A nanobody against a retroviral aspartyl protease from a Leptospiraceae bacterium

This site on the protease asks a binder to satisfy two kinds of chemistry at once. Acidic and basic side chains crowd together across short helices and a loop, beside a strand bearing nonpolar groups and exposed backbone. A partner must cover the nonpolar surface while compensating polar groups for the water they lose. Every structure here is modelled, and every effect on binding is a computational judgement of that model rather than a measurement.

Target sequence: MGKVIEKVKLINYDDVSACKRGYVSKEEIRFLETDAIIDTGSVMSSLPRKIVEQLGLLIEPENQVRLVYADGRKESVPKANGLTIIMFGRNWTGECICQENSDHVIIGQIPLEQMDLVVDCNKQAVYPNPENPDQVTLLAL

Starting nanobody: DVQLVESGGGLVQPGGSLRLSCAASESSLSGETMAWYRQGPGEQRELVAVINGLGQARYADSVKGRFTISRDNAKNMVYLLMSNLRPEDTAVYYCNRRRKPPWGQGTQVTVSS

Predicted starting complex, target first:
Amino acid sequence: MGKVIEKVKLINYDDVSACKRGYVSKEEIRFLETDAIIDTGSVMSSLPRKIVEQLGLLIEPENQVRLVYADGRKESVPKANGLTIIMFGRNWTGECICQENSDHVIIGQIPLEQMDLVVDCNKQAVYPNPENPDQVTLLAL
Amino acid sequence: DVQLVESGGGLVQPGGSLRLSCAASESSLSGETMAWYRQGPGEQRELVAVINGLGQARYADSVKGRFTISRDNAKNMVYLLMSNLRPEDTAVYYCNRRRKPPWGQGTQVTVSS
Repeated sequence: MGKVIEKVKLINYDDVSACKRGYVSKEEIRFLETDAIIDTGSVMSSLPRKIVEQLGLLIEPENQVRLVYADGRKESVPKANGLTIIMFGRNWTGECICQENSDHVIIGQIPLEQMDLVVDCNKQAVYPNPENPDQVTLLAL
Repeated sequence: DVQLVESGGGLVQPGGSLRLSCAASESSLSGETMAWYRQGPGEQRELVAVINGLGQARYADSVKGRFTISRDNAKNMVYLLMSNLRPEDTAVYYCNRRRKPPWGQGTQVTVSS
């Protein structure tokens, strides 16, 4: 099975807030449009540090995540906050992992579930949940 | 600290074109969001155009279709190509790291018959 790759828009949400308060214009909201790997095996999304820095996201060195790799190796990495992801007219805002040793933007399971997106590995595609194509629909228990 | 020097302004007739340049020294602009701003007589400084580290650009509505922002990371330069200039484009034009002091001296653009 090949990789699922999708074009995404990444936005600095702190800039969105500053725009709403009148400190910057809407055109000054930092963004990047780029390809991302869609990875349902990852809980959190991750960005290369250079992408985090280009977006101007806030890196929180006090709040680290321990990654455990398949070979048992462990690594602590910082998080970055205020990431907005836009796909298919749906959006998610939250935190991501900031990685030094990757060139890839990876969208993990948390934003995929909250945006009600379905990953079809046989078709190498991601799309809005076809049962609810017009609106994000989540179960409440 | 980054020092930014604007150049390329001048007197031009309506409908004319100018290319502004922004040269950075001491530090690389690579990866930075860069912008052009302008300030007309008695007006507040306003955004004209912005370009991100991937070369993706956005424009104020008043200049869309007439102005083009670009960058050359190897030369540490940002440019603003202004076409079909109008008298209301008359202003001092500034290049900046997205409203980050200090501001440069700017370059005067005057559009007049």

Residues are numbered sequentially along each chain, not by an antibody scheme. At the start, the binder's framework residues Y37 and L47 and its CDR3 residue R99 gather around target E28, while R98 reaches target D15. CDR2 lies along the target strand from F31 to E33. This design is the first lead.

The first variant carries L54→F/P101→D, and its predicted affinity comes out ahead of the starting design's. In CDR2, L54 touches only target L32, whereas the phenylalanine also reaches I51 and Q54 on a target helix. Position 101, in CDR3, makes no steady contact with either side chain. The broader nonpolar cover is the likelier cause, though the two mutations are not separated. Both are carried forward in the current lead.

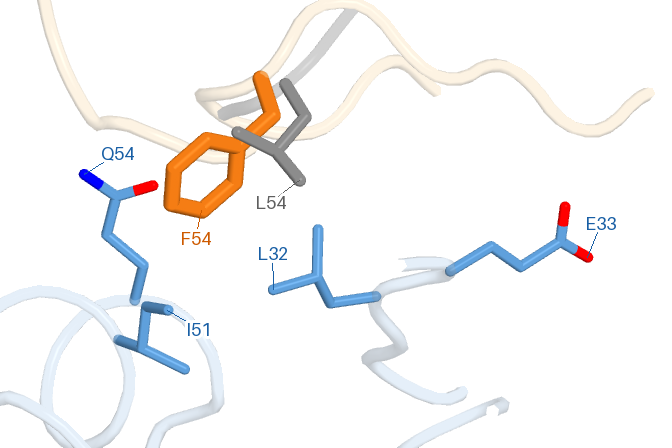
L54→F beside target L32, E33, I51 and Q54, with the old side chain gray, the new one orange and target residues blue. Each close-up shows one of several predicted models, with close polar atoms joined by dashes; the text goes by what most predictions agree on, which may be fewer bonds.

With Q56→K/Y59→A in CDR2, modelled binding is sharply down against the current lead. Q56 rests on target F31 and E33 and hydrogen bonds to the E33 backbone. Lysine keeps only the F31 contact and forms no salt bridge with the nearby glutamate. Position 59 grazes target E27 before and after. The lost strand contacts may explain the drop, but Y59→A could contribute.

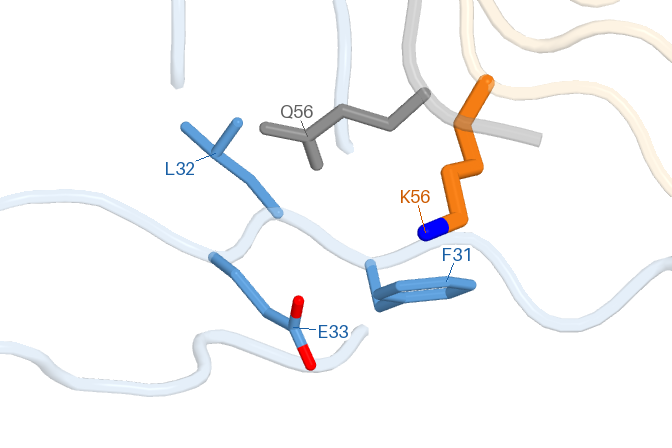
Q56→K with target F31, L32 and E33.

All told, the G31→R/G53→S variant is expected to bind more weakly. In CDR1, arginine at 31 only brushes target Q54, as glycine does. In CDR2, serine at 53 turns a similarly faint contact into a hydrogen bond with Q54. These contacts do not explain the decline, and the blame cannot be divided.

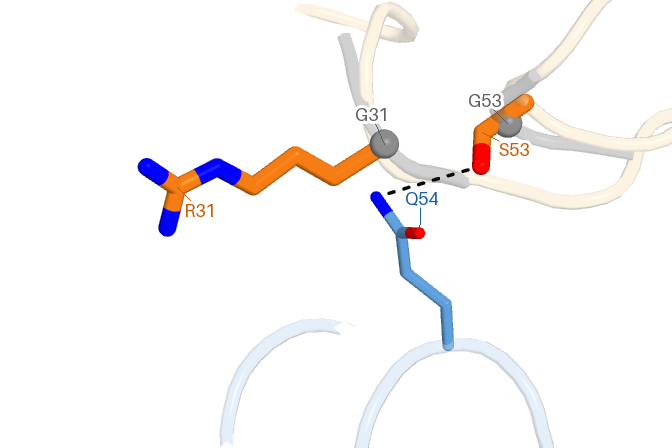
G53→S and G31→R with target Q54.

The computed affinity of the R98→L variant falls far behind the current lead's. In CDR3, R98 forms a salt bridge with target D15, hydrogen bonds to the E28 backbone and lies against R30 despite their like charges. Leucine touches E28 and R30 but can make neither polar bond, and binder Y37 loses its hold on E28. Binder R99 takes over the bridge to D15 and hydrogen bonds to target Q54 appear, apparently without making up the loss.

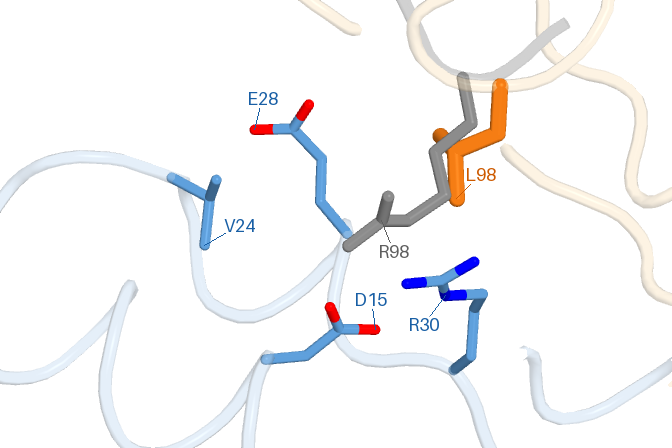
R98→L among target D15, V24, E28 and R30.

Placing N52→I in CDR2 sends predicted binding steeply down. The asparagine hydrogen bonds to the backbone of target F31, whereas isoleucine merely leans on R30. Binder Q56 also loses its contacts with the strand, although R58 finds new hydrogen bonds to the target backbone. The small amide seems to help hold the loop in register.

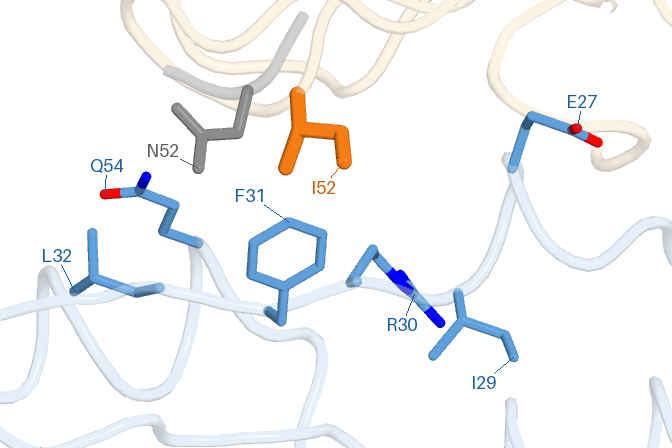
N52→I among target E27, I29, R30, F31, L32 and Q54.

Overall, the A57→R variant binds more weakly in the model. This CDR2 alanine lies at the fringe of target F31, and arginine finds no steady partner. Although binder V50, F54 and R99 gain contacts, neighbouring Q56 loses both its packing and its hydrogen bond at target E33. The cost is therefore probably indirect.

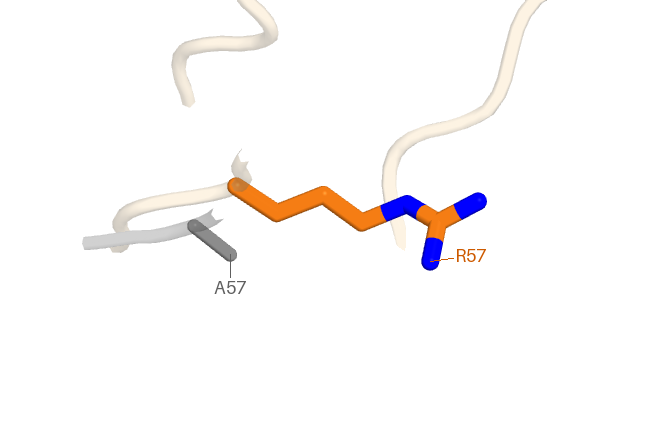
A57→R, with no target residue near enough to be drawn.

Set against the current lead, the T33→N variant comes out ahead in predicted affinity. In CDR1, threonine scarcely reaches target R30 and Q54. Asparagine settles against R30 and hydrogen bonds to both the side chain and backbone of Q54, while the backbone of binder G53 gains its own bond to Q54. An amide reaches farther than a threonine hydroxyl and can donate and accept through separate atoms, which plausibly suits this polar spot. N33 joins the current lead.

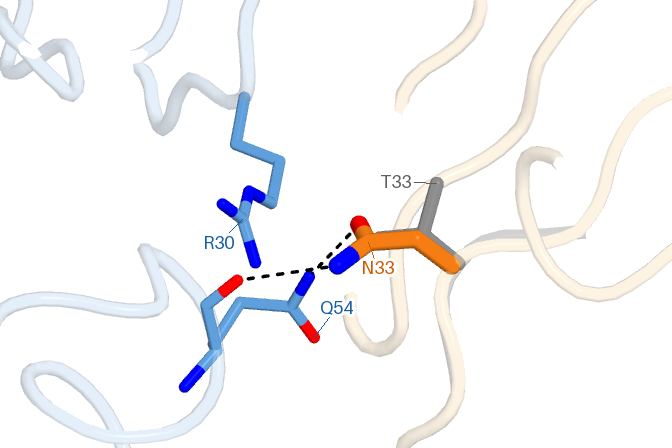
T33→N with target R30 and Q54.

For R99→N in CDR3, computed binding is heavily down. The arginine lies along target E28 and forms a salt bridge with it, while the shorter, neutral asparagine has no steady contact. Binder Y37 also stops packing against E28, and L47 leaves target S25. Removing one charge pair appears to loosen the surrounding patch.

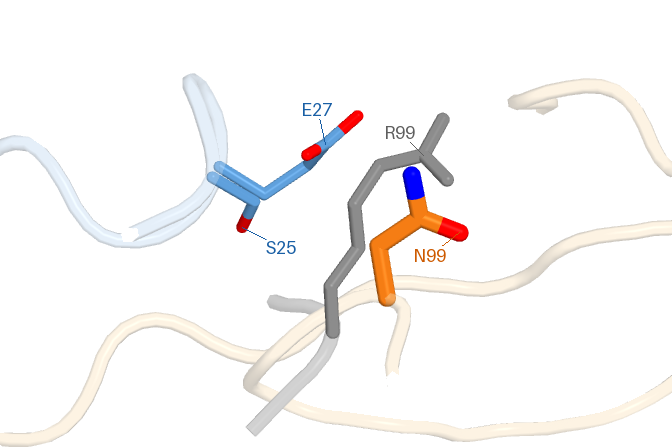
R99→N near target S25 and E27, with the earlier binder superimposed on the variant's pose.

On balance, the G53→H variant is predicted to bind far more weakly. The glycine backbone in the current lead hydrogen bonds to target Q54, but histidine hardly meets that residue. A bulky ring may obstruct the close approach or disfavour a turn that glycine adopts easily.

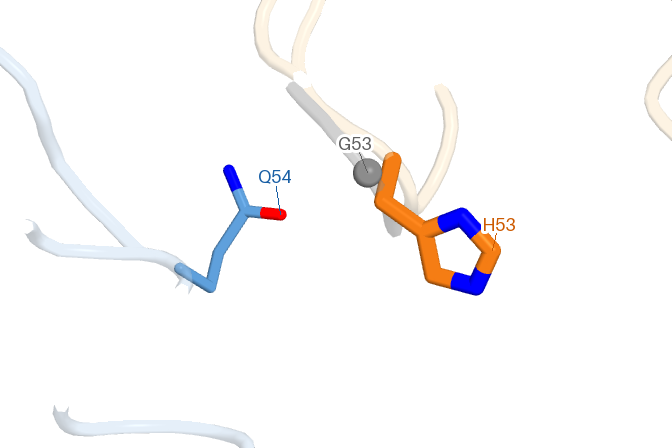
G53→H with target Q54.

The modelled affinity of the R99→V variant trails the current lead's. Valine gives up the salt bridge, touches target S25 and hydrogen bonds to E28 through its own backbone. The whole binder shifts: N33 exchanges target Q54 for the backbone of E27 and I29, and Y37 loses its hydrogen bond to E28. The new arrangement seems only a partial substitute for the charge pair.

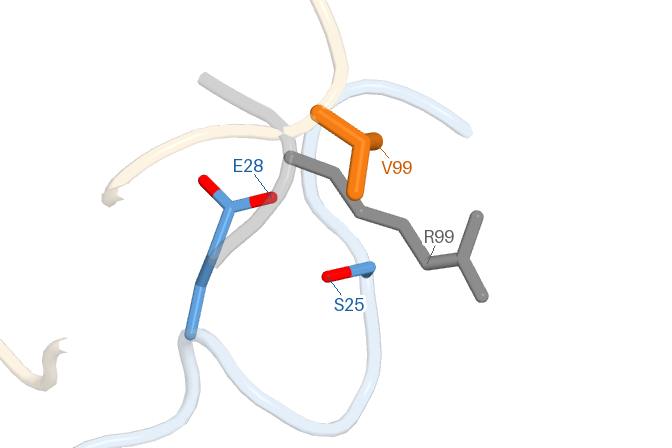
R99→V with target S25 and E28, the earlier binder superimposed on the variant's pose.

With N52→K, predicted binding drops a long way. The variant cannot be placed confidently on the target, so its contacts are unknown. A long, charged side chain is probably a poor replacement for the compact amide that meets the backbone of target F31.

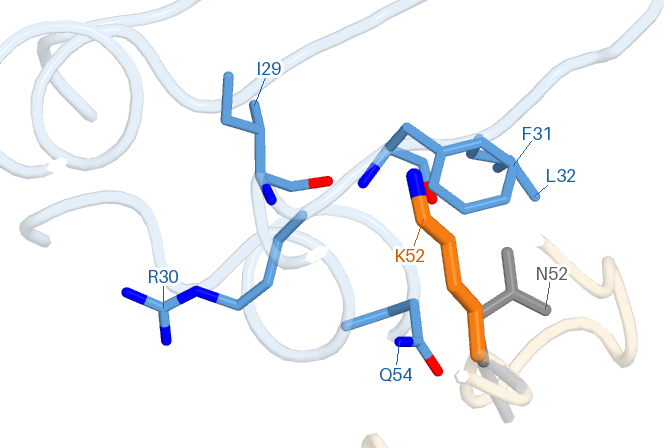
N52→K, superimposed on the earlier design's pose, among target I29, R30, F31, L32 and Q54.

Taken together, R58→Y/R99→I gives a variant expected to bind more weakly. In CDR2, R58 lies on target E27 and F31, close to the like charge of K9. Tyrosine instead rests on F31 and E33 and hydrogen bonds to E33. Isoleucine at 99 replaces the salt bridge with packing on target V24 and S25 and a bond from its own backbone to E28. The pose shifts and binder N33 leaves target Q54, as with valine at 99. That resemblance implicates position 99, though the tyrosine's effect is not isolated.

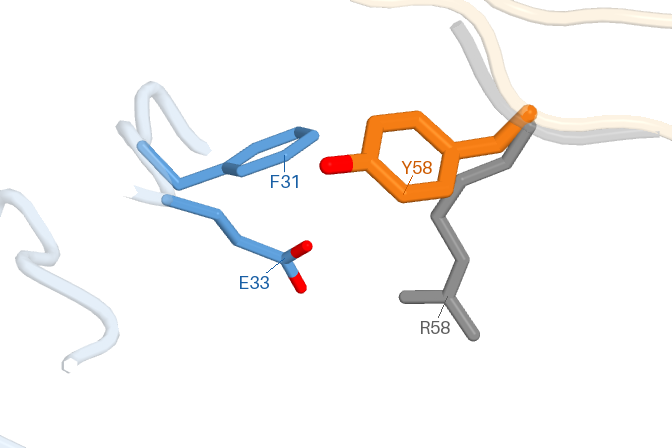
R58→Y with target F31 and E33, the earlier binder superimposed on the variant's pose.

For N52→T/R58→K, computed affinity comes out far behind the current lead's. No reliable pose emerges. Lysine preserves the charge at 58, while threonine may be too short to reproduce the bond from N52 to the target F31 backbone. The other substitutions at 52 make threonine the likelier cause, without clearing the lysine.

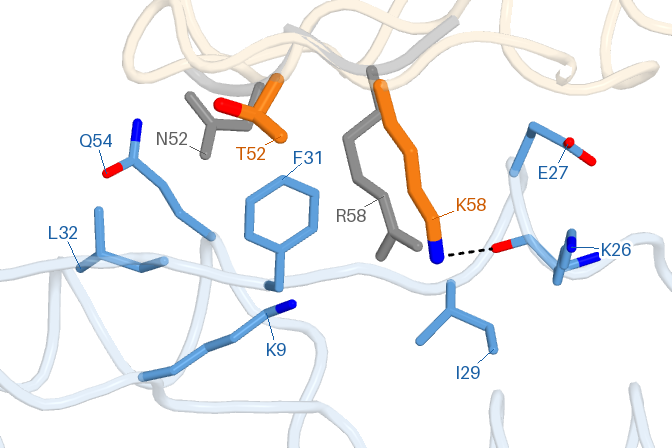
R58→K and N52→T among target K9, K26, E27, I29, F31, L32 and Q54.

With Q56→Y, modelled binding is down. Tyrosine retains the hydrogen bond to the target E33 backbone and the contact with F31, but packs on L32 in place of E33. Binder F54 gains contacts, while N33 loses its bond to the target Q54 side chain and R99 stops packing on E28. The ring may fit locally at the expense of the wider interface.

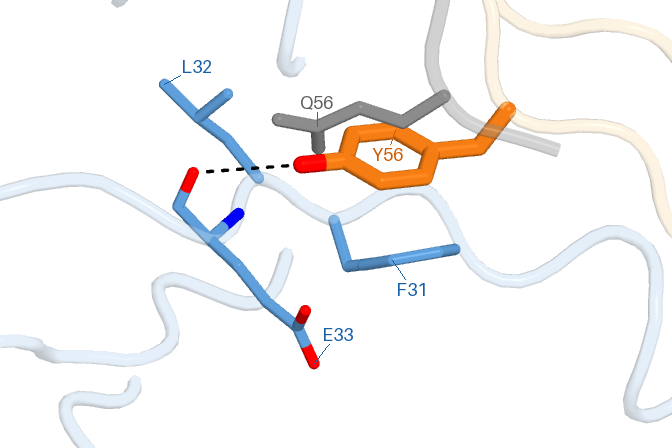
Q56→Y with target F31, L32 and E33.

All told, the R58→S variant is predicted to bind more weakly. Serine removes the positive charge near target K9 and still touches E27, but no longer reaches F31. Binder L47 also loses contact with target S25. The cover given by the long arginine appears to be worth more than relief from the repulsion.

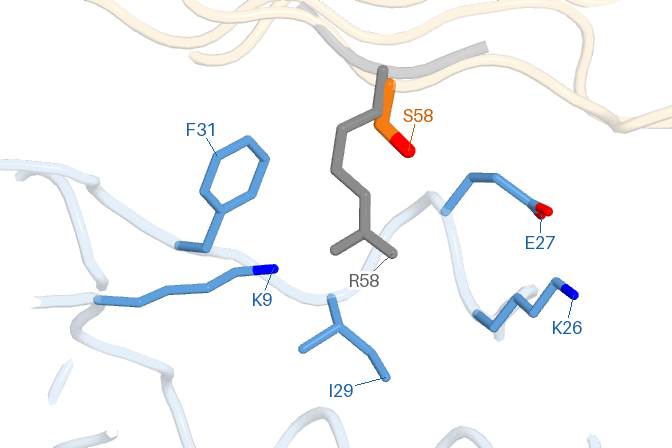
R58→S among target K9, K26, E27, I29 and F31.

The predicted affinity of the G53→N/Y59→D variant lies far below the current lead's. Its pose is too uncertain for contacts to be read. Asparagine adds bulk where the glycine backbone meets target Q54, and aspartate puts a negative charge where tyrosine skims target E27. Either could be responsible.

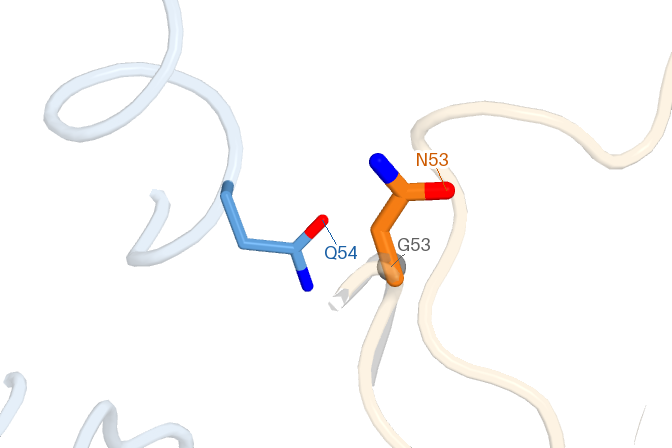
G53→N with target Q54.

With R98→Y, computed binding is down by a wide margin. Like leucine, tyrosine touches target E28 and R30 but supplies neither the salt bridge to D15 nor the hydrogen bond to the E28 backbone. Binder Y37 and R99 both stop packing on E28. Size alone does not seem to replace the charged guanidinium group.

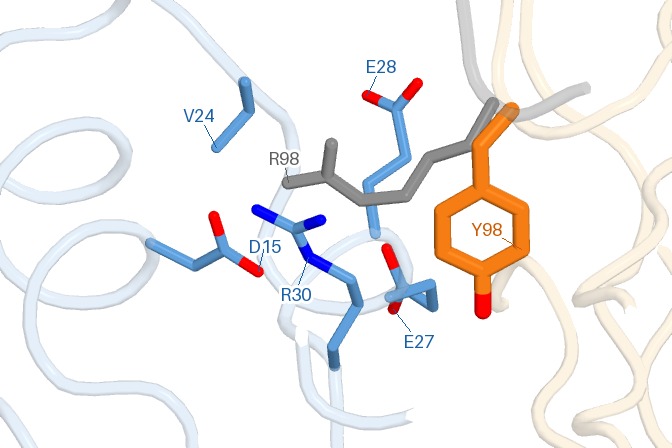
R98→Y among target D15, V24, E27, E28 and R30.

The best design overall carries T33→N/L54→F/P101→D. Its interface is modelled with confidence, and its predicted binding is far better than that of the start.

Final nanobody: DVQLVESGGGLVQPGGSLRLSCAASESSLSGENMAWYRQGPGEQRELVAVINGFGQARYADSVKGRFTISRDNAKNMVYLLMSNLRPEDTAVYYCNRRRKDPWGQGTQVTVSS

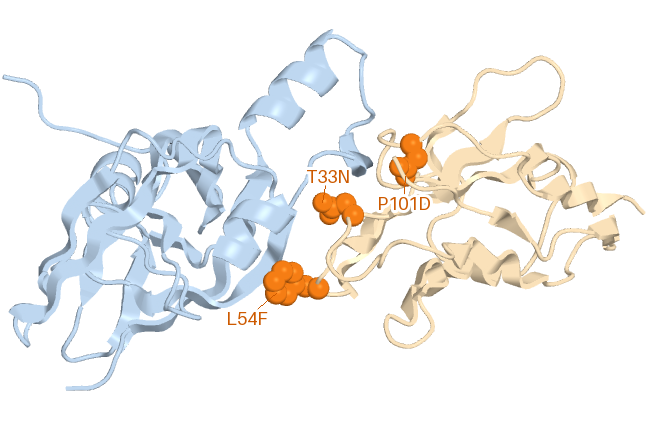
The final complex, with the target pale blue, the binder pale orange and side chains that differ from the start shown as orange spheres.

The predictions favor a binder that answers target D15 and E28 with arginines at 98 and 99, with framework Y37, L47 and CDR2 V50 gathered around E28. Along the target strand, they favor amides at binder 52 and 56 that bond to the backbone, a small residue at 57, and a long arginine at 58 covering E27 and F31. At the target helix, they favor asparagine at binder 33 and glycine at 53, both bonding to Q54. Phenylalanine at binder 54 probably helps by spanning target L32 and I51, although its benefit is seen only together with D101.

They disfavor neutral replacements for the arginines at 98 and 99, substitution of N52, and a side chain at 53. Added positive charge without a partner also fares poorly, and a new contact offers little when it displaces the hydrogen bonds and salt bridges already in place.